Client: What chemical problem does this site on the formate dehydrogenase gamma subunit pose?

Consultant: It mixes aliphatic and aromatic side chains with histidines and acids. A binder has to cover the greasy parts without leaving buried polar groups unpaired.

Client: Here is the target: MNKTPNPGFAAEFDPARVREIALRLKDLEGPLLPILHAVSDAFGYVDDRALPIIADMLNLTRAEVHGVVSFYHDFRRQASGRRLVKICRAEACQSMGAMGLIASLEKALGVRLGETSSDREITLEAVYCLGNCALAPAAMIDGQLVGRLDAEKVMQRVRS

And the starting minibinder: MERFFKNERARIDFRAFLRRAREQFRNAENREEAVRRFVTIARLTFGPKDAEEAIREFMREVLR

The two are predicted to dock like this:
């Protein structure tokens, strides 16, 4: 059975698409972060080549745009593997065994936290829980929030 | 499925701003310069009303 990869996997960088996103959103109040989110959604990451395009469209300096992207470390700056697993590291999830889950996944998947496997099938990352601690241990798998996880459940989702 | 994730994402971004600004402020060698930087980031990140709220909340946290 083929599995749908994470959003934006294998998407090639396309400056025209970045311009389209920026043009669509530029008239919002505080458009920079919505544009960055939309670029991240479209490509799975924020390519450095997108930053000058966004800066020009919003009449900001490249340094200003880069400063915002860097301040919010949650944006990926490089493409992910075909499957993207983000494990919550918030205090509630740590209390429910998230660290043991991460260790089990590193072993089972052959990848270190923060890295993409050599075959580029899986990227394993940490994220902070953003108000969903009741689901601990929680993860975002290919953009879908899942909770009450153990290693077996994660493996089933990434393999199926 | 389209939900009102726009509002929820904005809340997440707002909390991320406060968390990261607090962490960097705590470790800053020049706190006055750090505050000016965080004010700039907030105004680049959010619309005017939300930026002022984020700045106000950050200042309240660091004065506590």

How do they meet?

Consultant: The binder's first helix lies against target Leu33, His37, Phe71 and Tyr72, and its second reaches target Leu60, Glu64 and Val68. Every structure and binding effect here comes from computation, not measurement.

Client: Each candidate mutates the binder's running best and is compared with it. What does Met59Leu do?

Consultant: Predicted binding is unchanged. Neither side chain at this third-helix position makes steady contact with the target, so the starting design remains the running best.

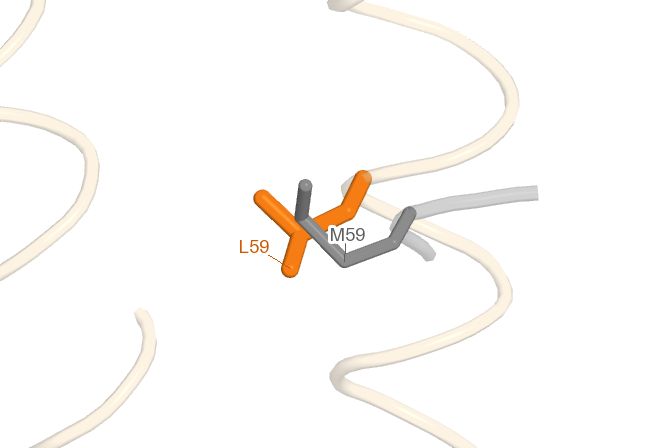
Met59Leu, with no target residue close enough to draw; close-ups show the old side chain in gray, the new in orange and target residues in blue. Throughout, dashed lines are the polar contacts of just the one model drawn; the text follows the consensus of the predictions, so the two can differ.

Client: And Phe38Leu, in the second helix?

Consultant: Predicted binding is improved, and this becomes the running best. Both residues rest against target Phe71, so the contacts alone don't explain the gain. A smaller side chain may let the surrounding residues settle more easily around that ring.

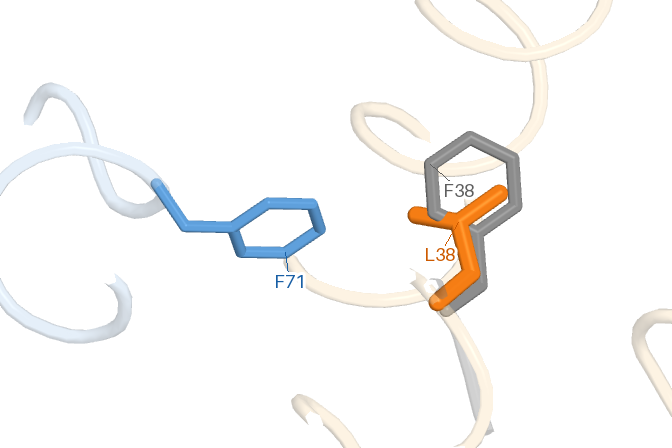
Phe38Leu beside target Phe71.

Client: What about Asp13His, in the first helix?

Consultant: It is predicted to bind worse, so Asp13 stays. Histidine preserves the packing against target Leu33 and His37 and the hydrogen bond to His37, and it also reaches target Tyr72. Extra contact need not help: a compact carboxylate may simply be a better partner for the target's histidine.

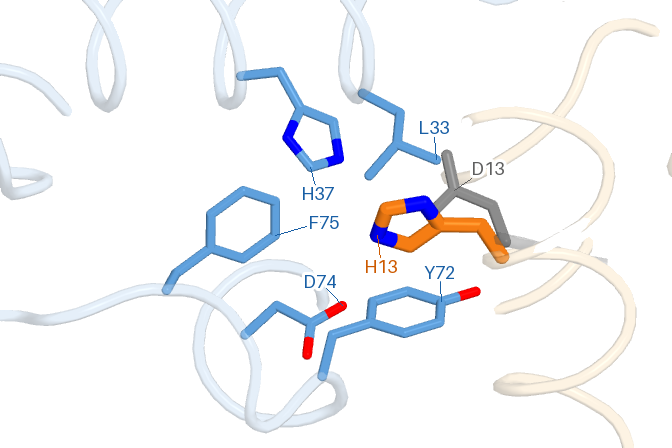
Asp13His with target Leu33, His37 and Tyr72.

Client: Lys49Arg?

Consultant: Predicted binding stays about the same. This exchanges one positive side chain for another in the third helix, and neither holds on to the target. Lys49 is kept.

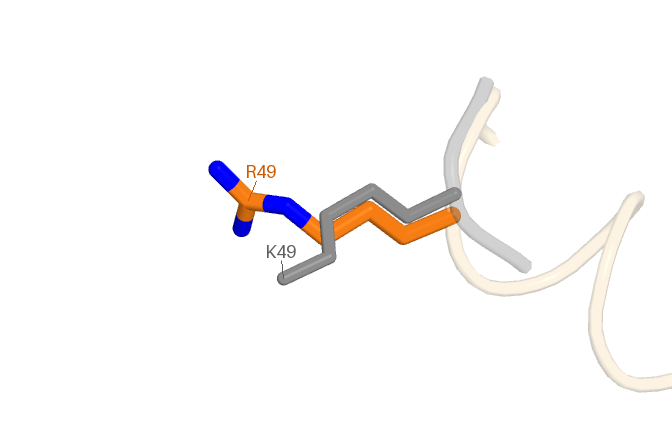
Lys49Arg, with no target residue in drawing range.

Client: How does Ala21Leu fare?

Consultant: Predicted binding is much weaker, so it is dropped. Alanine and leucine both just graze target Phe71 from the first helix, which leaves the loss unexplained by contacts. Perhaps the larger side chain crowds the binder's own helices and disturbs the surface they present.

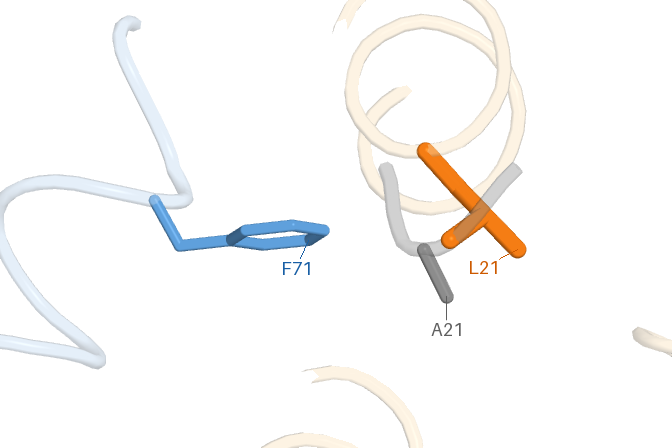
Ala21Leu near target Phe71.

Client: And Phe17Leu, in the same helix?

Consultant: This candidate is predicted to bind far worse. Leucine still touches target Phe71 and Tyr72, as phenylalanine does, but binder Leu38 loses its contact with Phe71. The broad ring probably fills the space by these aromatics and supports neighbouring packing in a way leucine cannot. Phe17 stays.

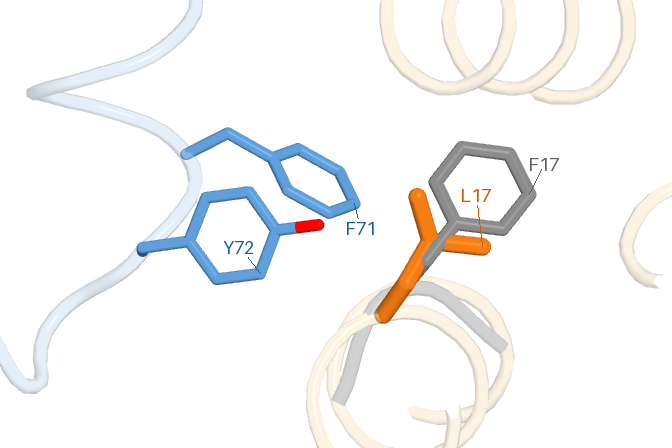
Phe17Leu with target Phe71 and Tyr72.

Client: Asp50Lys reverses a charge in the third helix. What happens?

Consultant: Predicted binding is essentially unchanged. Aspartate has no steady partner on the target, whereas lysine brushes target Glu29, and binder Lys49 gains a backbone hydrogen bond with that residue. These peripheral contacts may be too exposed to water to matter, and the mutation is not kept.

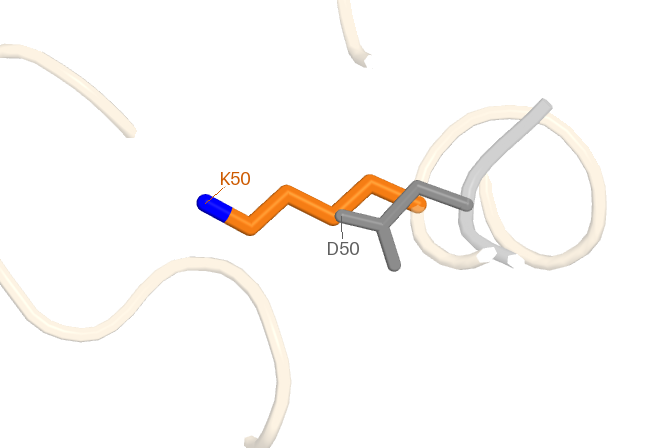
Asp50Lys, shown without target residues because none is close enough.

Client: What about Leu38Ala?

Consultant: It is predicted to bind about as well, although alanine gives up the contact with target Phe71. That suggests the earlier gain comes from removing phenylalanine's bulk more than from anything leucine adds. The running best retains Leu38.

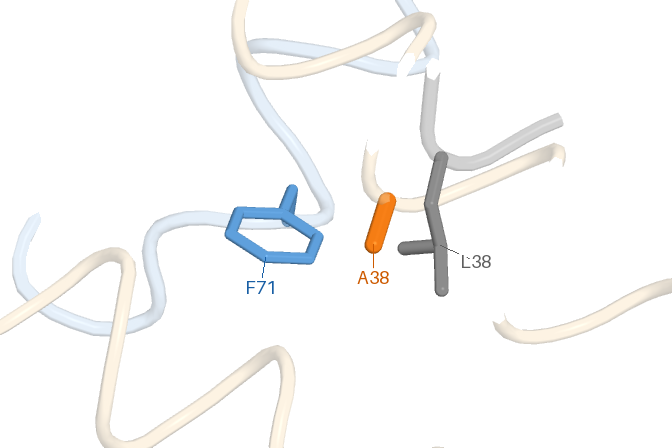
Leu38Ala beside target Phe71.

Client: Arg20Ser, in the first helix?

Consultant: There is no real change in predicted binding. Like arginine, serine packs against target Phe71 and hydrogen-bonds to its backbone. It loses arginine's packing and hydrogen bond with target His73, but binder Glu23 now bonds to that histidine, which may compensate. Arg20 stays.

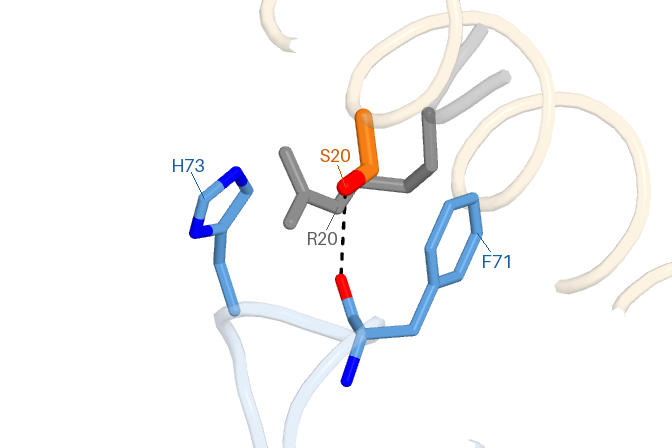
Arg20Ser with target Phe71 and His73.

Client: And Arg9Asn, earlier in that helix?

Consultant: Predicted binding is reduced, so arginine is kept. It forms a salt bridge with target Asp41, and both packs against and hydrogen-bonds to target His37. The shorter, neutral asparagine maintains none of this, and the binder shifts on the target. Arginine's reach and charge likely anchor this end.

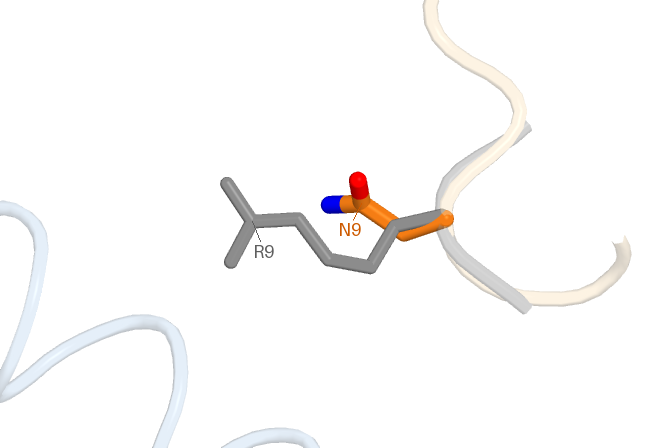
Arg9Asn, with the old binder laid onto the new pose and no target residue close enough to draw.

Client: What does Glu2Leu do?

Consultant: It leaves predicted binding unchanged and is not adopted. At the start of the first helix, neither the acid nor the hydrophobic side chain engages the target steadily.

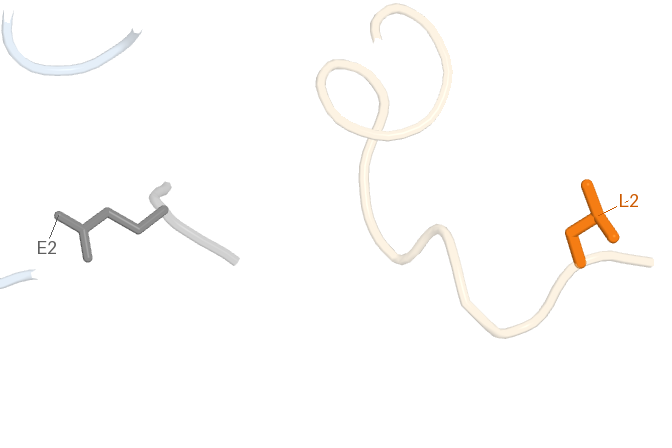
Glu2Leu, with the old binder overlaid on the new pose and no target residue in range.

Client: How about Arg20Phe?

Consultant: Predicted binding is greatly reduced, and Arg20 stays. Phenylalanine still contacts target Phe71 but loses the hydrogen bond to its backbone and all contact with target His73. Further away, binder Arg9 loses its salt bridge to target Asp41, and binder Asp13 stops packing against target His37. Since serine is tolerated, this position seems to need a hydrogen-bond donor, or to have no room for a rigid ring.

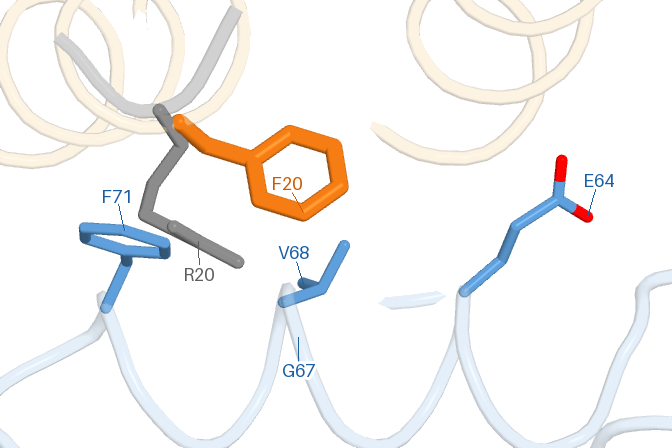
Arg20Phe with target Glu64, Gly67, Val68 and Phe71, the old binder laid onto the new pose.

Client: Glu2Asp?

Consultant: Predicted binding holds level. The shortened acid has no lasting contact with the target either, so Glu2 remains.

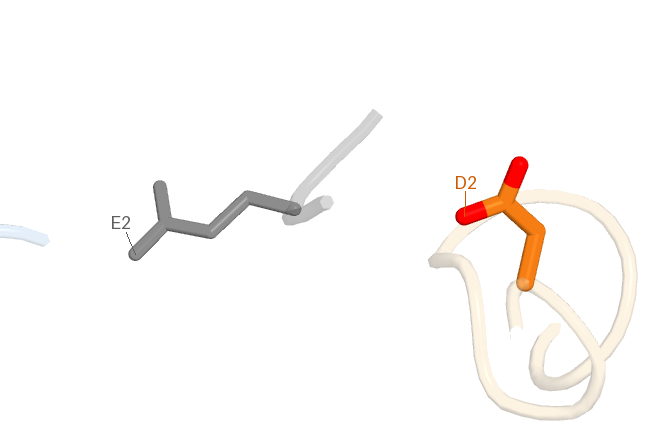
Glu2Asp, with the old binder superimposed on the new pose and no target residue near enough to show.

Client: What about Leu44Met, in the second helix?

Consultant: It is predicted to bind worse and is set aside. Both residues lie against target Leu60, Glu64 and Val68, so no lost partner accounts for it. Branched leucine may fit this patch more snugly than flexible methionine.

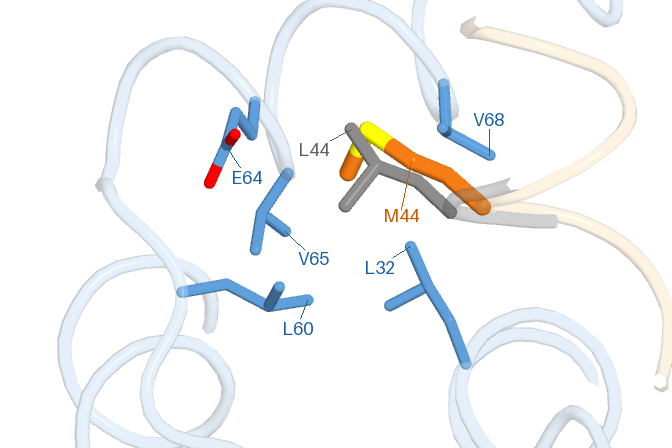
Leu44Met with target Leu60, Glu64 and Val68.

Client: And Leu44Trp?

Consultant: Predicted binding is far weaker. Tryptophan still touches target Glu64 and Val68 and adds a hydrogen bond to Glu64, but leaves target Leu60. Binder Phe17 loses its packing with target Tyr72, binder Thr45 its hydrogen bond to that tyrosine, and binder Arg19 its contact with target Tyr128. The large ring probably props the interface apart, so Leu44 stays.

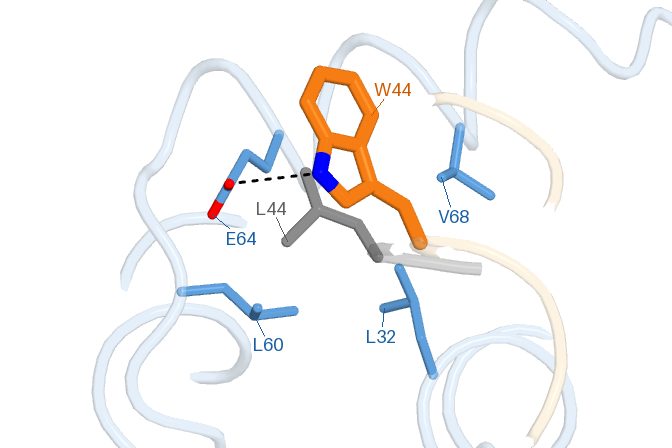
Leu44Trp among target Leu32, Leu60, Glu64 and Val68.

Client: Thr45Ser, next along the helix?

Consultant: Predicted binding is stronger, making this the running best. Serine keeps threonine's packing against target Leu33 and Tyr72 and its hydrogen bond to Tyr72, while binder Phe46 now reaches target Leu33. Removing the methyl group plausibly allows a closer approach without sacrificing the hydroxyl.

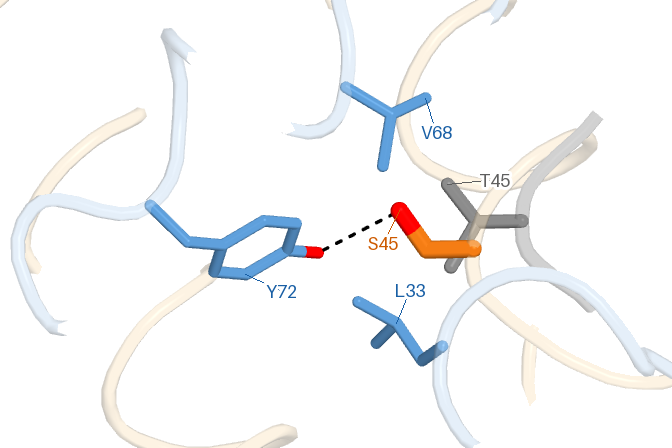
Thr45Ser with target Leu33, Val68 and Tyr72.

Client: And Phe46Tyr, in the adjoining loop?

Consultant: Predicted binding is weaker, so Phe46 stays. Tyrosine keeps the contact with target Leu33 and adds a hydrogen bond to target Tyr72. That bond may not repay the cost of taking the hydroxyl out of water.

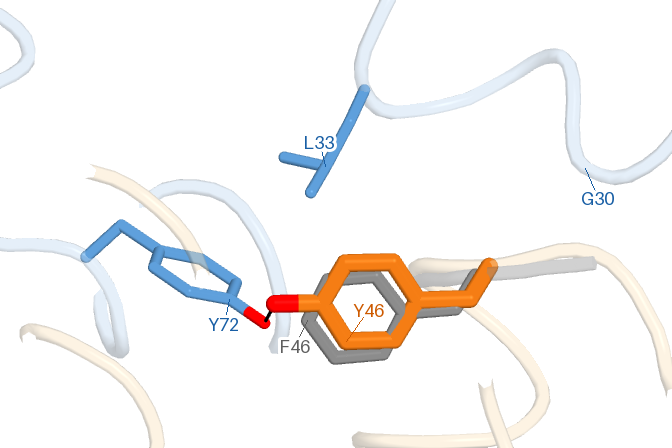
Phe46Tyr with target Gly30, Leu33 and Tyr72.

Client: Which design is best overall?

Consultant: Phe38Leu/Thr45Ser, which is predicted to bind far better than the starting design, with a confidently modelled interface. Its sequence is: MERFFKNERARIDFRAFLRRAREQFRNAENREEAVRRLVTIARLSFGPKDAEEAIREFMREVLR

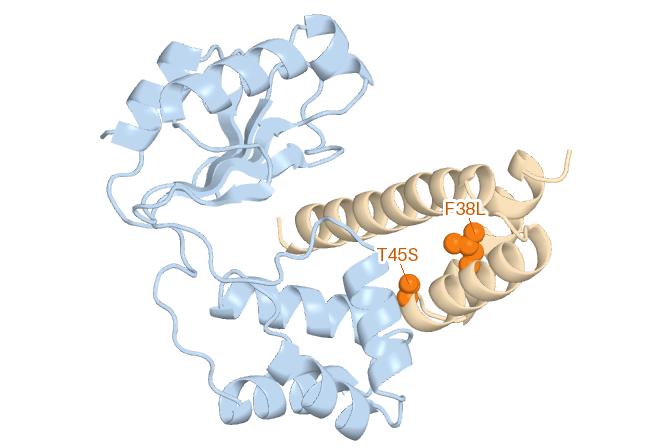
The final complex, with the target pale blue, the binder pale orange and the mutated Leu38 and Ser45 side chains as orange spheres.

Client: So what does this target want from a binder?

Consultant: The predictions favor closely fitted hydrophobic packing: aromatic Phe17 against target Phe71 and Tyr72, branched Leu44 against target Leu60 and Val68, and Phe46 against target Leu33. Nearby binder positions do better with less bulk: alanine at 21, leucine or alanine at 38, and serine at 45, whose hydroxyl bonds to target Tyr72.

Around that centre, they favor binder Arg9 for target Asp41 and His37, binder Asp13 for that same histidine, and a donor such as arginine or serine at 20 for the backbone of target Phe71. The mutations tried at binder positions 2, 49, 50 and 59 make little predicted difference. Avoid shrinking Phe17, putting rings at 20 or 44, or enlarging a fitted side chain just to gain a contact or hydrogen bond.